User: The target is PhnB protein from Verrucomicrobiales, possibly a single domain of it.

Target sequence: MSTSTTPIYVPVGYRSITPSLTVKDASVALKFYEAAFGAVLGLRLTDPQTGGVAHAEFRIGDSTLMISDEYPGYQCWAPEVGKGGLFMIYVPDVDAAFQKALKVGAFEVQGPADQFYGDRTARVNDPFGYRWTLAQRVKDVSEAEMTRLMAKWQAA

Starting minibinder: QRASRYSLTELAQRAREQSDDDEEVFRILEAYLREVLKDQGIKKSDESIRRQVKNFLKFLFGEDFLAELQ

All structures and binding effects here are computational predictions, with no experimental measurements behind them.

The first step makes p.Ser7Pro in a binder loop and p.Asn55Gln in its third helix. What happens?

Expert: The starting design has no reliable placement on the target, so neither residue has known partners. The pair underperforms in silico. The variant cannot be placed either, leaving no contacts to explain why, and the start remains the incumbent.

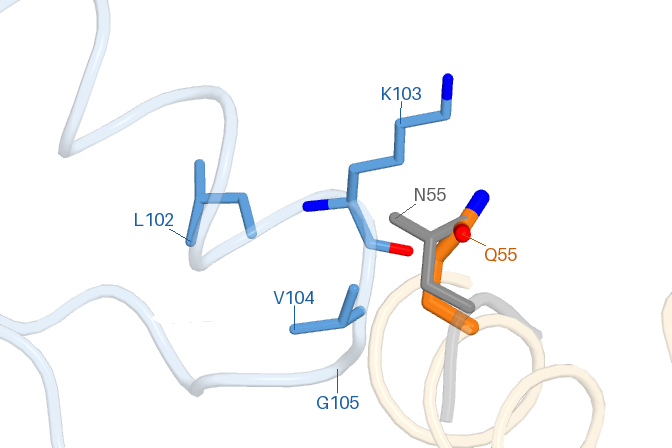
Binder p.Asn55Gln by target Leu102, Lys103 and Val104, with the old side chain gray, the new orange and target residues blue. The close-ups each come from a single predicted structure, whose polar contacts are dashed; the text goes by what most predictions agree on, which may be fewer bonds.

User: What about p.Arg2Phe and p.Lys44Ala, both in loops?

Expert: Again, the old residues have no defined partners. Computed binding goes up, and this becomes the incumbent. The binder now has a credible placement, though neither new residue consistently touches the target. Removing positive charge may contribute, but the contacts don't explain the gain.

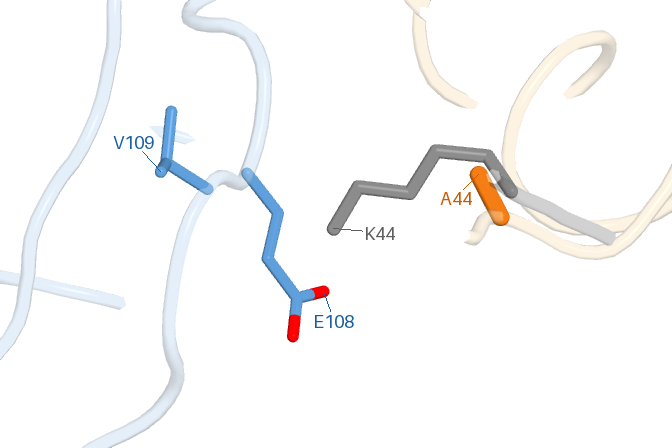
Binder p.Lys44Ala near target Glu108 and Val109.

User: Next come p.Ser7Thr and p.Phe59Val.

Expert: Binder Ser7 lies against target Lys24, while Phe59, in the third helix, rests on target Lys31, Phe32 and Val104. The variant is far less likely to bind, by the model, and loses its placement. Valine may be too short to cover that largely nonpolar helical surface, although the threonine could share the blame.

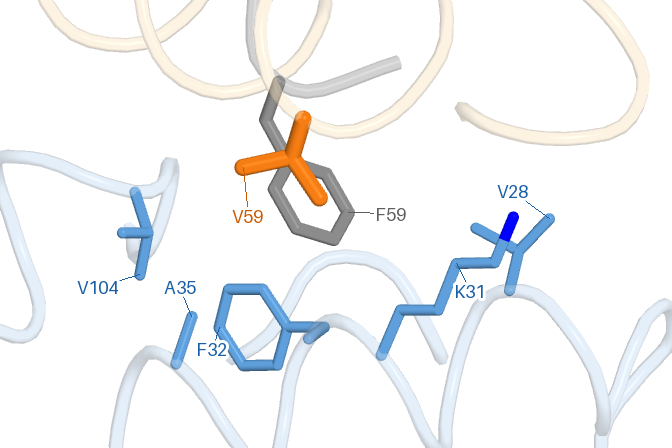
Binder p.Phe59Val beside target Lys31, Phe32 and Val104.

User: And p.Thr9His with p.Ile49Thr?

Expert: Thr9, in the binder's first helix, touches target Asp25 and Val28; Ile49, in the third, has no regular partner. This pair outperforms in silico and is carried forward. His9 keeps those contacts and adds target Phe128, and the backbones of binder residues 8 and 9 hydrogen-bond to the backbone of target Pro127. Binder Ser7 shifts from target Lys24 to Phe128. Closer seating against this loop plausibly helps, though Thr49, itself out of contact, may play a part.

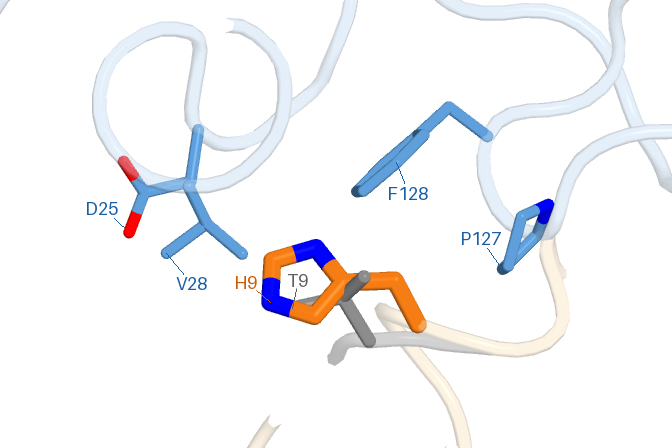
Binder p.Thr9His among target Asp25, Val28, Pro127 and Phe128.

User: How do p.Tyr6Phe and p.Val53Ala fare?

Expert: The binder's loop residue Tyr6 grazes target Glu80 and Val81, and Val53, in the third helix, makes no lasting contact. The substitutions are expected to hurt, so they are dropped. Phe6 brushes only Val81, and Ala53 stays clear of the target. Such small differences explain little.

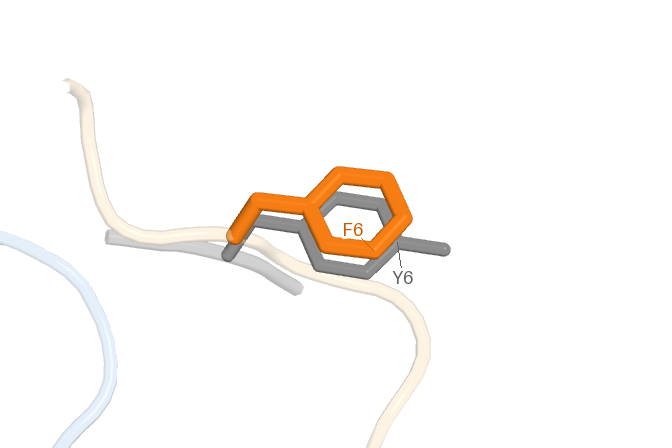
Binder p.Tyr6Phe, with no target residue close enough to draw.

User: Suppose the binder takes p.Gln40Asp and p.Ile42Thr.

Expert: Gln40, in the second helix, hydrogen-bonds to the backbone of target Val81, and the loop residue Ile42 leans on target Val109. Computed binding goes down sharply, with no dependable placement left. Aspartate is shorter and lacks glutamine's amide donor, while threonine offers less nonpolar surface. Either loss could be responsible.

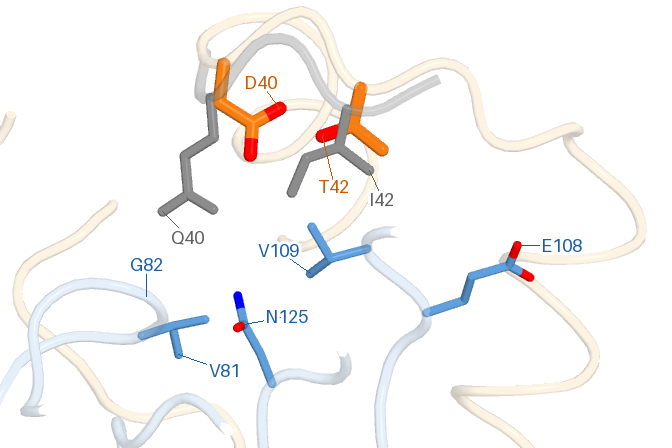
Binder p.Gln40Asp and p.Ile42Thr near target Val81, Val109 and Asn125.

User: What do p.His9Ser and p.Phe59Leu do?

Expert: Binder His9 touches target Asp25, Val28 and Phe128 and bonds to Pro127 through its backbone; Phe59 covers target Lys31, Phe32 and Val104. The variant heavily underperforms in silico and cannot be placed with confidence. Leucine may not replace a broad aromatic face, and serine favors helices only weakly, but the effects cannot be separated.

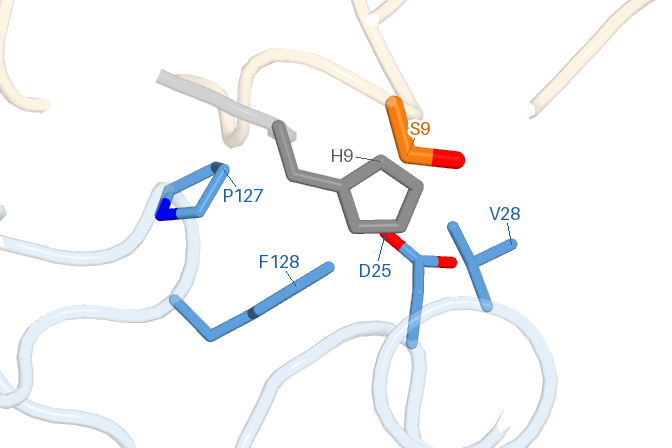
Binder p.His9Ser by target Asp25, Val28, Pro127 and Phe128.

User: Then p.Ser4Asn and p.Glu10Gln?

Expert: Binder Ser4, in the opening loop, skims target Glu80, and Glu10, in the first helix, forms a salt bridge with target Lys24. By the model, the result is less likely to bind, and the incumbent stays. Asn4 meets Glu80 more fully, and Gln10 still touches Lys24, but the neutral amide cannot keep the salt bridge. That is the likeliest cost.

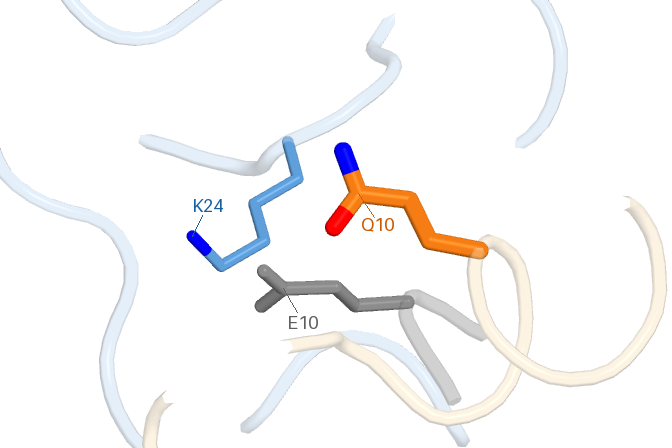
Binder p.Glu10Gln next to target Lys24.

User: What about p.Gln52Trp and p.Phe59Trp, both in the third helix?

Expert: Binder Gln52 sits against target Phe107, and Phe59 against target Lys31, Phe32 and Val104. Computed binding goes down, so neither is kept. The binder docks differently: Trp52 reaches target Val28, Phe32, Gly105, Phe107 and Pro127, with a hydrogen bond to the Gly105 backbone, while Trp59 moves to Val81, Phe107, Glu108 and Val109. The bulky rings probably don't fit the earlier arrangement, and their new contacts don't compensate.

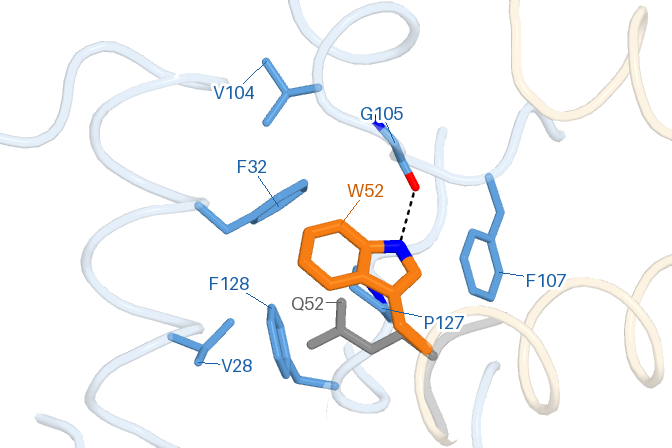
Binder p.Gln52Trp near target Phe32, Gly105 and Phe107, with the old binder laid onto the new pose.

User: Now consider p.His9Thr and p.Gln40Ser.

Expert: Binder His9 lies by target Asp25, Val28, Pro127 and Phe128, and Gln40 bonds to the target's Val81 backbone. These changes are expected to hurt badly, and the binder has no clear placement. An earlier incumbent docks with Thr9, so suspicion falls more on Ser40, probably too short for that hydrogen bond.

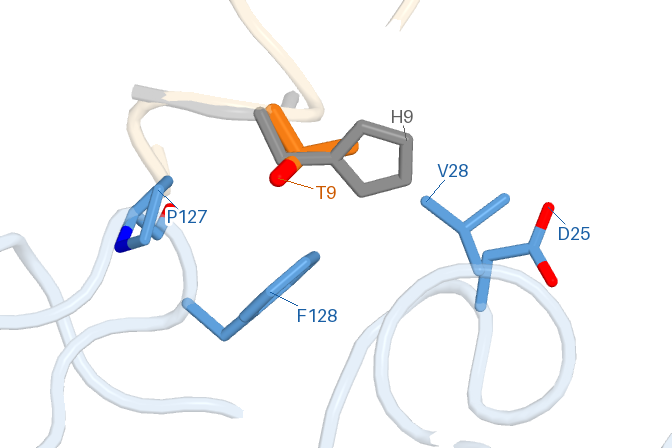
Binder p.His9Thr by target Asp25, Val28 and Phe128, with the variant laid onto the earlier pose.

User: And p.Tyr6His with p.Gln40Thr?

Expert: Binder Tyr6 only brushes target Glu80 and Val81, whereas Gln40 makes its bond to Val81. There is a large drop in computed binding. His6 grazes target Lys24, and Thr40 loses hold of the target. Binder Ser7 also leaves Phe128, and His9 loses its backbone bond to Pro127. Losing the glutamine may loosen the wider interface, though His6 sits nearer those lost contacts.

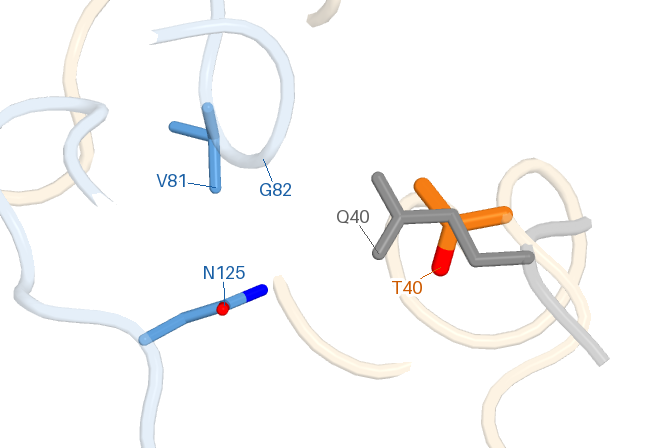
Binder p.Gln40Thr near target Val81, Gly82 and Asn125.

User: How about p.Arg5Asn and p.Gln40His?

Expert: Arg5, in the binder's opening loop, makes glancing contact with target Glu80, and Gln40 reaches the target's Val81 backbone. The model finds this variant much less likely to bind and gives it no trustworthy placement. Histidine can donate a hydrogen bond, but its rigid ring may miss the geometry of a flexible amide. Losing Arg5 could also matter.

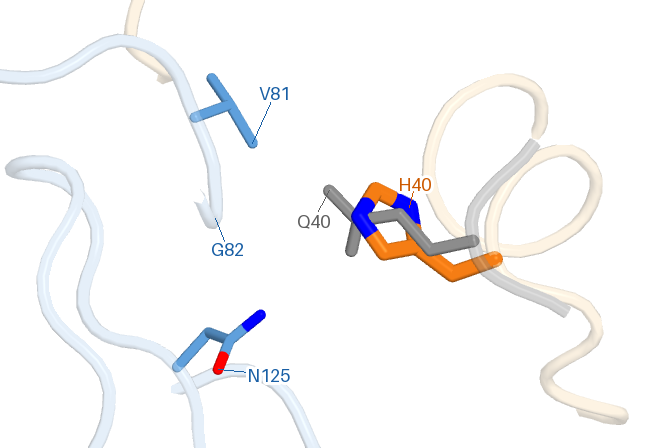
Binder p.Gln40His near target Val81, Gly82 and Asn125.

User: What follows from p.Arg5Ile and p.Ser7Thr?

Expert: In the same binder loop, Arg5 skims target Glu80 and Ser7 touches target Phe128. The pair underperforms in silico and is set aside. Ile5 has no persistent partner, while Thr7 keeps the Phe128 contact. A weak attraction to Glu80 may be lost. Since Thr7 permits docking here, Val59 looks the likelier cause of the third step's collapse.

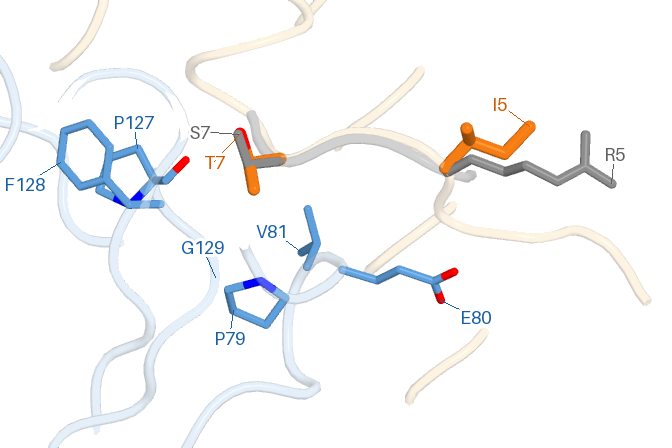
Binder p.Ser7Thr and p.Arg5Ile near target Glu80, Pro127 and Phe128.

User: Next are p.Leu33Ala and p.Phe56Leu.

Expert: Leu33, in the binder's second helix, contacts target Phe107; Phe56, in the third, contacts target Phe32, Gly105 and Pro127. The variant is more likely to bind, by the model, and becomes the incumbent. Ala33 still meets Phe107, and Leu56 keeps Gly105 and Pro127 while giving up Phe32. Binder Val53 now reaches Phe107, and Gln40 gains a hydrogen bond to target Asn125. Smaller nonpolar side chains may let the helices settle closer.

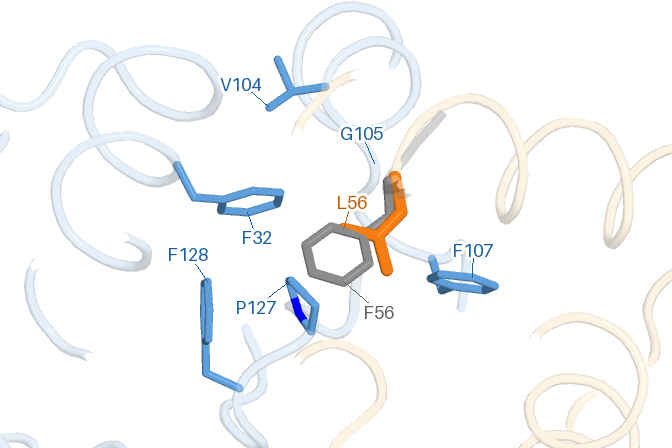
Binder p.Phe56Leu among target Phe32, Gly105, Phe107 and Pro127.

User: What of p.Leu37Lys and p.Leu56Gln?

Expert: Leu37, in the binder's second helix, lightly touches target Phe107 and Glu108, and Leu56 lies over target Gly105 and Pro127. Computed binding goes down steeply, and the placement becomes unreliable. Putting polar groups where leucines sit probably costs nonpolar contact, and may disturb the binder's own core.

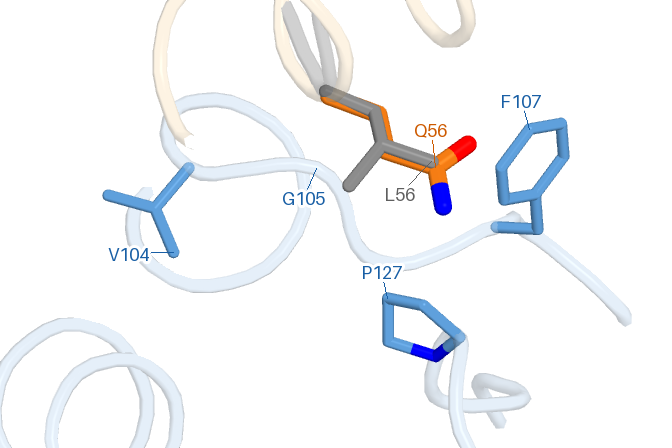
Binder p.Leu56Gln by target Gly105, Phe107 and Pro127.

User: And p.Phe59Val with p.Leu60Gln?

Expert: These are neighbors in the binder's third helix, Phe59 on target Lys31, Phe32 and Val104, and Leu60 just reaching target Val28. Together the substitutions are expected to hurt greatly, and no firm placement emerges. Val59 fares poorly with a different partner this time, strengthening the case for the ring, though Gln60 removes nonpolar surface too.

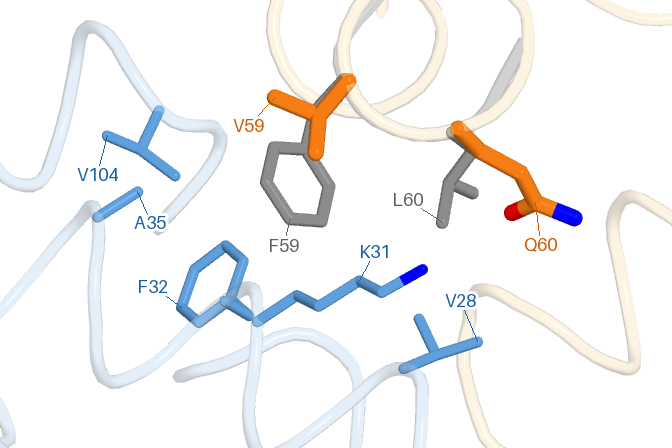
Binder p.Phe59Val and p.Leu60Gln near target Val28, Phe32 and Val104, with the variant laid onto the earlier pose.

User: How does p.Val36Ala with p.Phe59Thr compare?

Expert: Val36, in the binder's second helix, rests on target Val81, and Phe59 occupies its patch at target Lys31, Phe32 and Val104. It underperforms in silico by a wide margin. Ala36 only grazes Val81. Thr59 touches Val104 and hydrogen-bonds to its backbone but misses Lys31 and Phe32. The new bond apparently cannot repay the nonpolar contact lost at both sites.

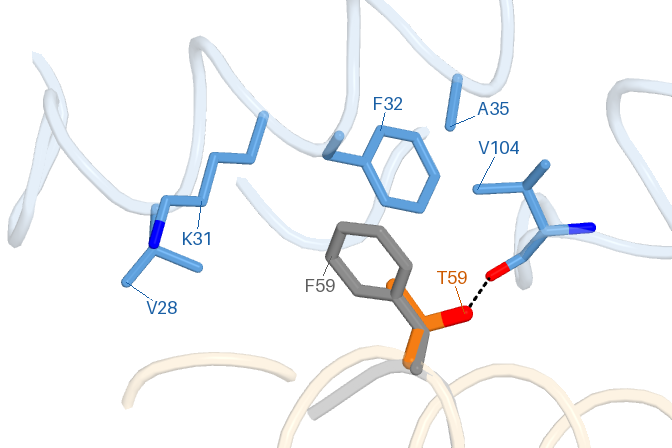
Binder p.Phe59Thr beside target Lys31, Phe32 and Val104.

User: What happens with p.Leu8Phe and p.Gln52Ser?

Expert: Leu8, in the binder's first helix, contacts target Phe107 and Pro127, with a backbone bond to the latter. Binder Gln52 touches Phe107 and now also bonds to the backbone of target Glu108. Computed binding goes up markedly, making this the incumbent.

Phe8 keeps the leucine's contacts and adds target Val81. Ser52 stays on Phe107 and bonds to the backbone of target Ala106 instead. Binder Ala44 now touches Glu108, Ser48 hydrogen-bonds to it, and Gln40 trades target Asn125 for Arg131. The ring plausibly fills spare room while the serine lets the third helix approach, but neither earns the credit alone.

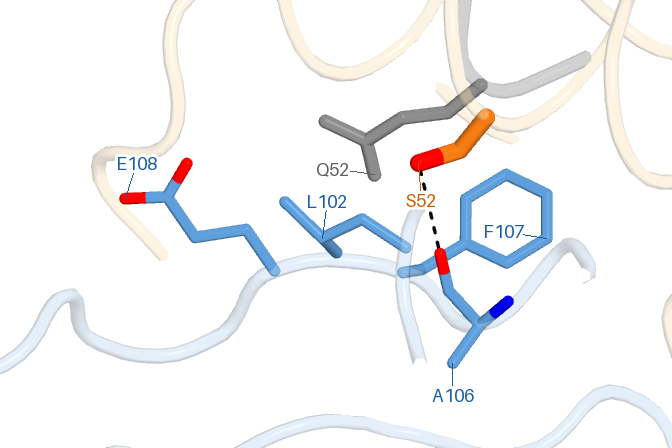
Binder p.Gln52Ser near target Ala106, Phe107 and Glu108.

User: And p.His9Ala with p.Glu68Asp?

Expert: Binder His9 contacts target Asp25, Val28, Pro127 and Phe128, while Glu68, in the tail, has no stable partner. Computed binding is essentially unchanged, and the incumbent stays. Asp68 remains out of contact. Ala9 loses Asp25 and Val28 but keeps Pro127, Phe128 and the backbone bond. That suggests the histidine ring is dispensable here, and that the earlier Ser9 and Thr9 variants may suffer from their partner substitutions or from poorer helix formation.

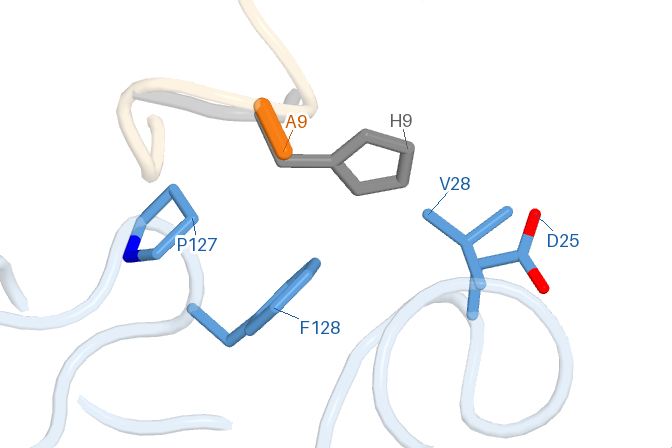
Binder p.His9Ala by target Asp25, Val28, Pro127 and Phe128.

User: Which design is best overall, and what does this target want?

Expert: The best is the incumbent from step eighteen, carrying p.Arg2Phe, p.Leu8Phe, p.Thr9His, p.Leu33Ala, p.Lys44Ala, p.Ile49Thr, p.Gln52Ser and p.Phe56Leu. By the model, it is far more likely to bind than the start, and its interface is confidently predicted.

Final sequence: QFASRYSFHELAQRAREQSDDDEEVFRILEAYAREVLKDQGIKASDESTRRSVKNLLKFLFGEDFLAELQ

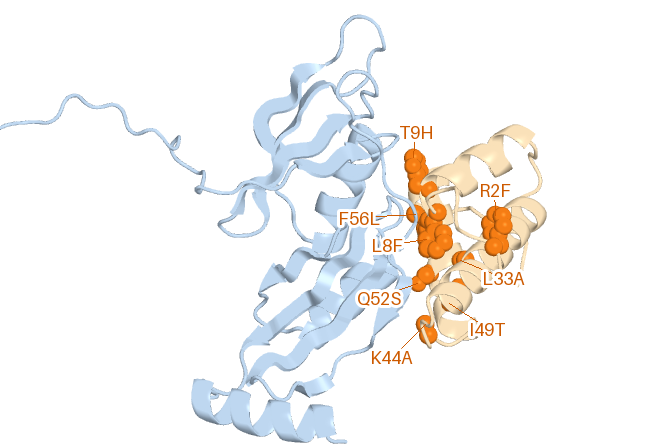
The final complex, target pale blue and binder pale orange, with side chains that differ from the start as orange spheres.

The predictions favor a snug, mostly nonpolar fit around target Phe107 and Pro127. On the binder, that means an aromatic Phe8, compact Ala33 and Ser52, and a nonpolar Leu56, supported by Val36 on target Val81 and Ile42 on target Val109. Binder position 59 appears to need phenylalanine against target Lys31, Phe32 and Val104, since every variant with a smaller or larger residue there does worse.

Among polar contacts, they favor the long amide of binder Gln40 reaching target Val81 and Arg131, and a negative charge at binder position 10 facing target Lys24. Binder positions 8 and 9 hold target Pro127 through their backbones, and either histidine or alanine serves at 9.

The predictions argue against replacing binder Gln40 or Phe59, putting tryptophans at 52 and 59 together, or making the leucines at 37, 56 and 60 polar. Because every step pairs substitutions, these preferences for single positions remain inferences.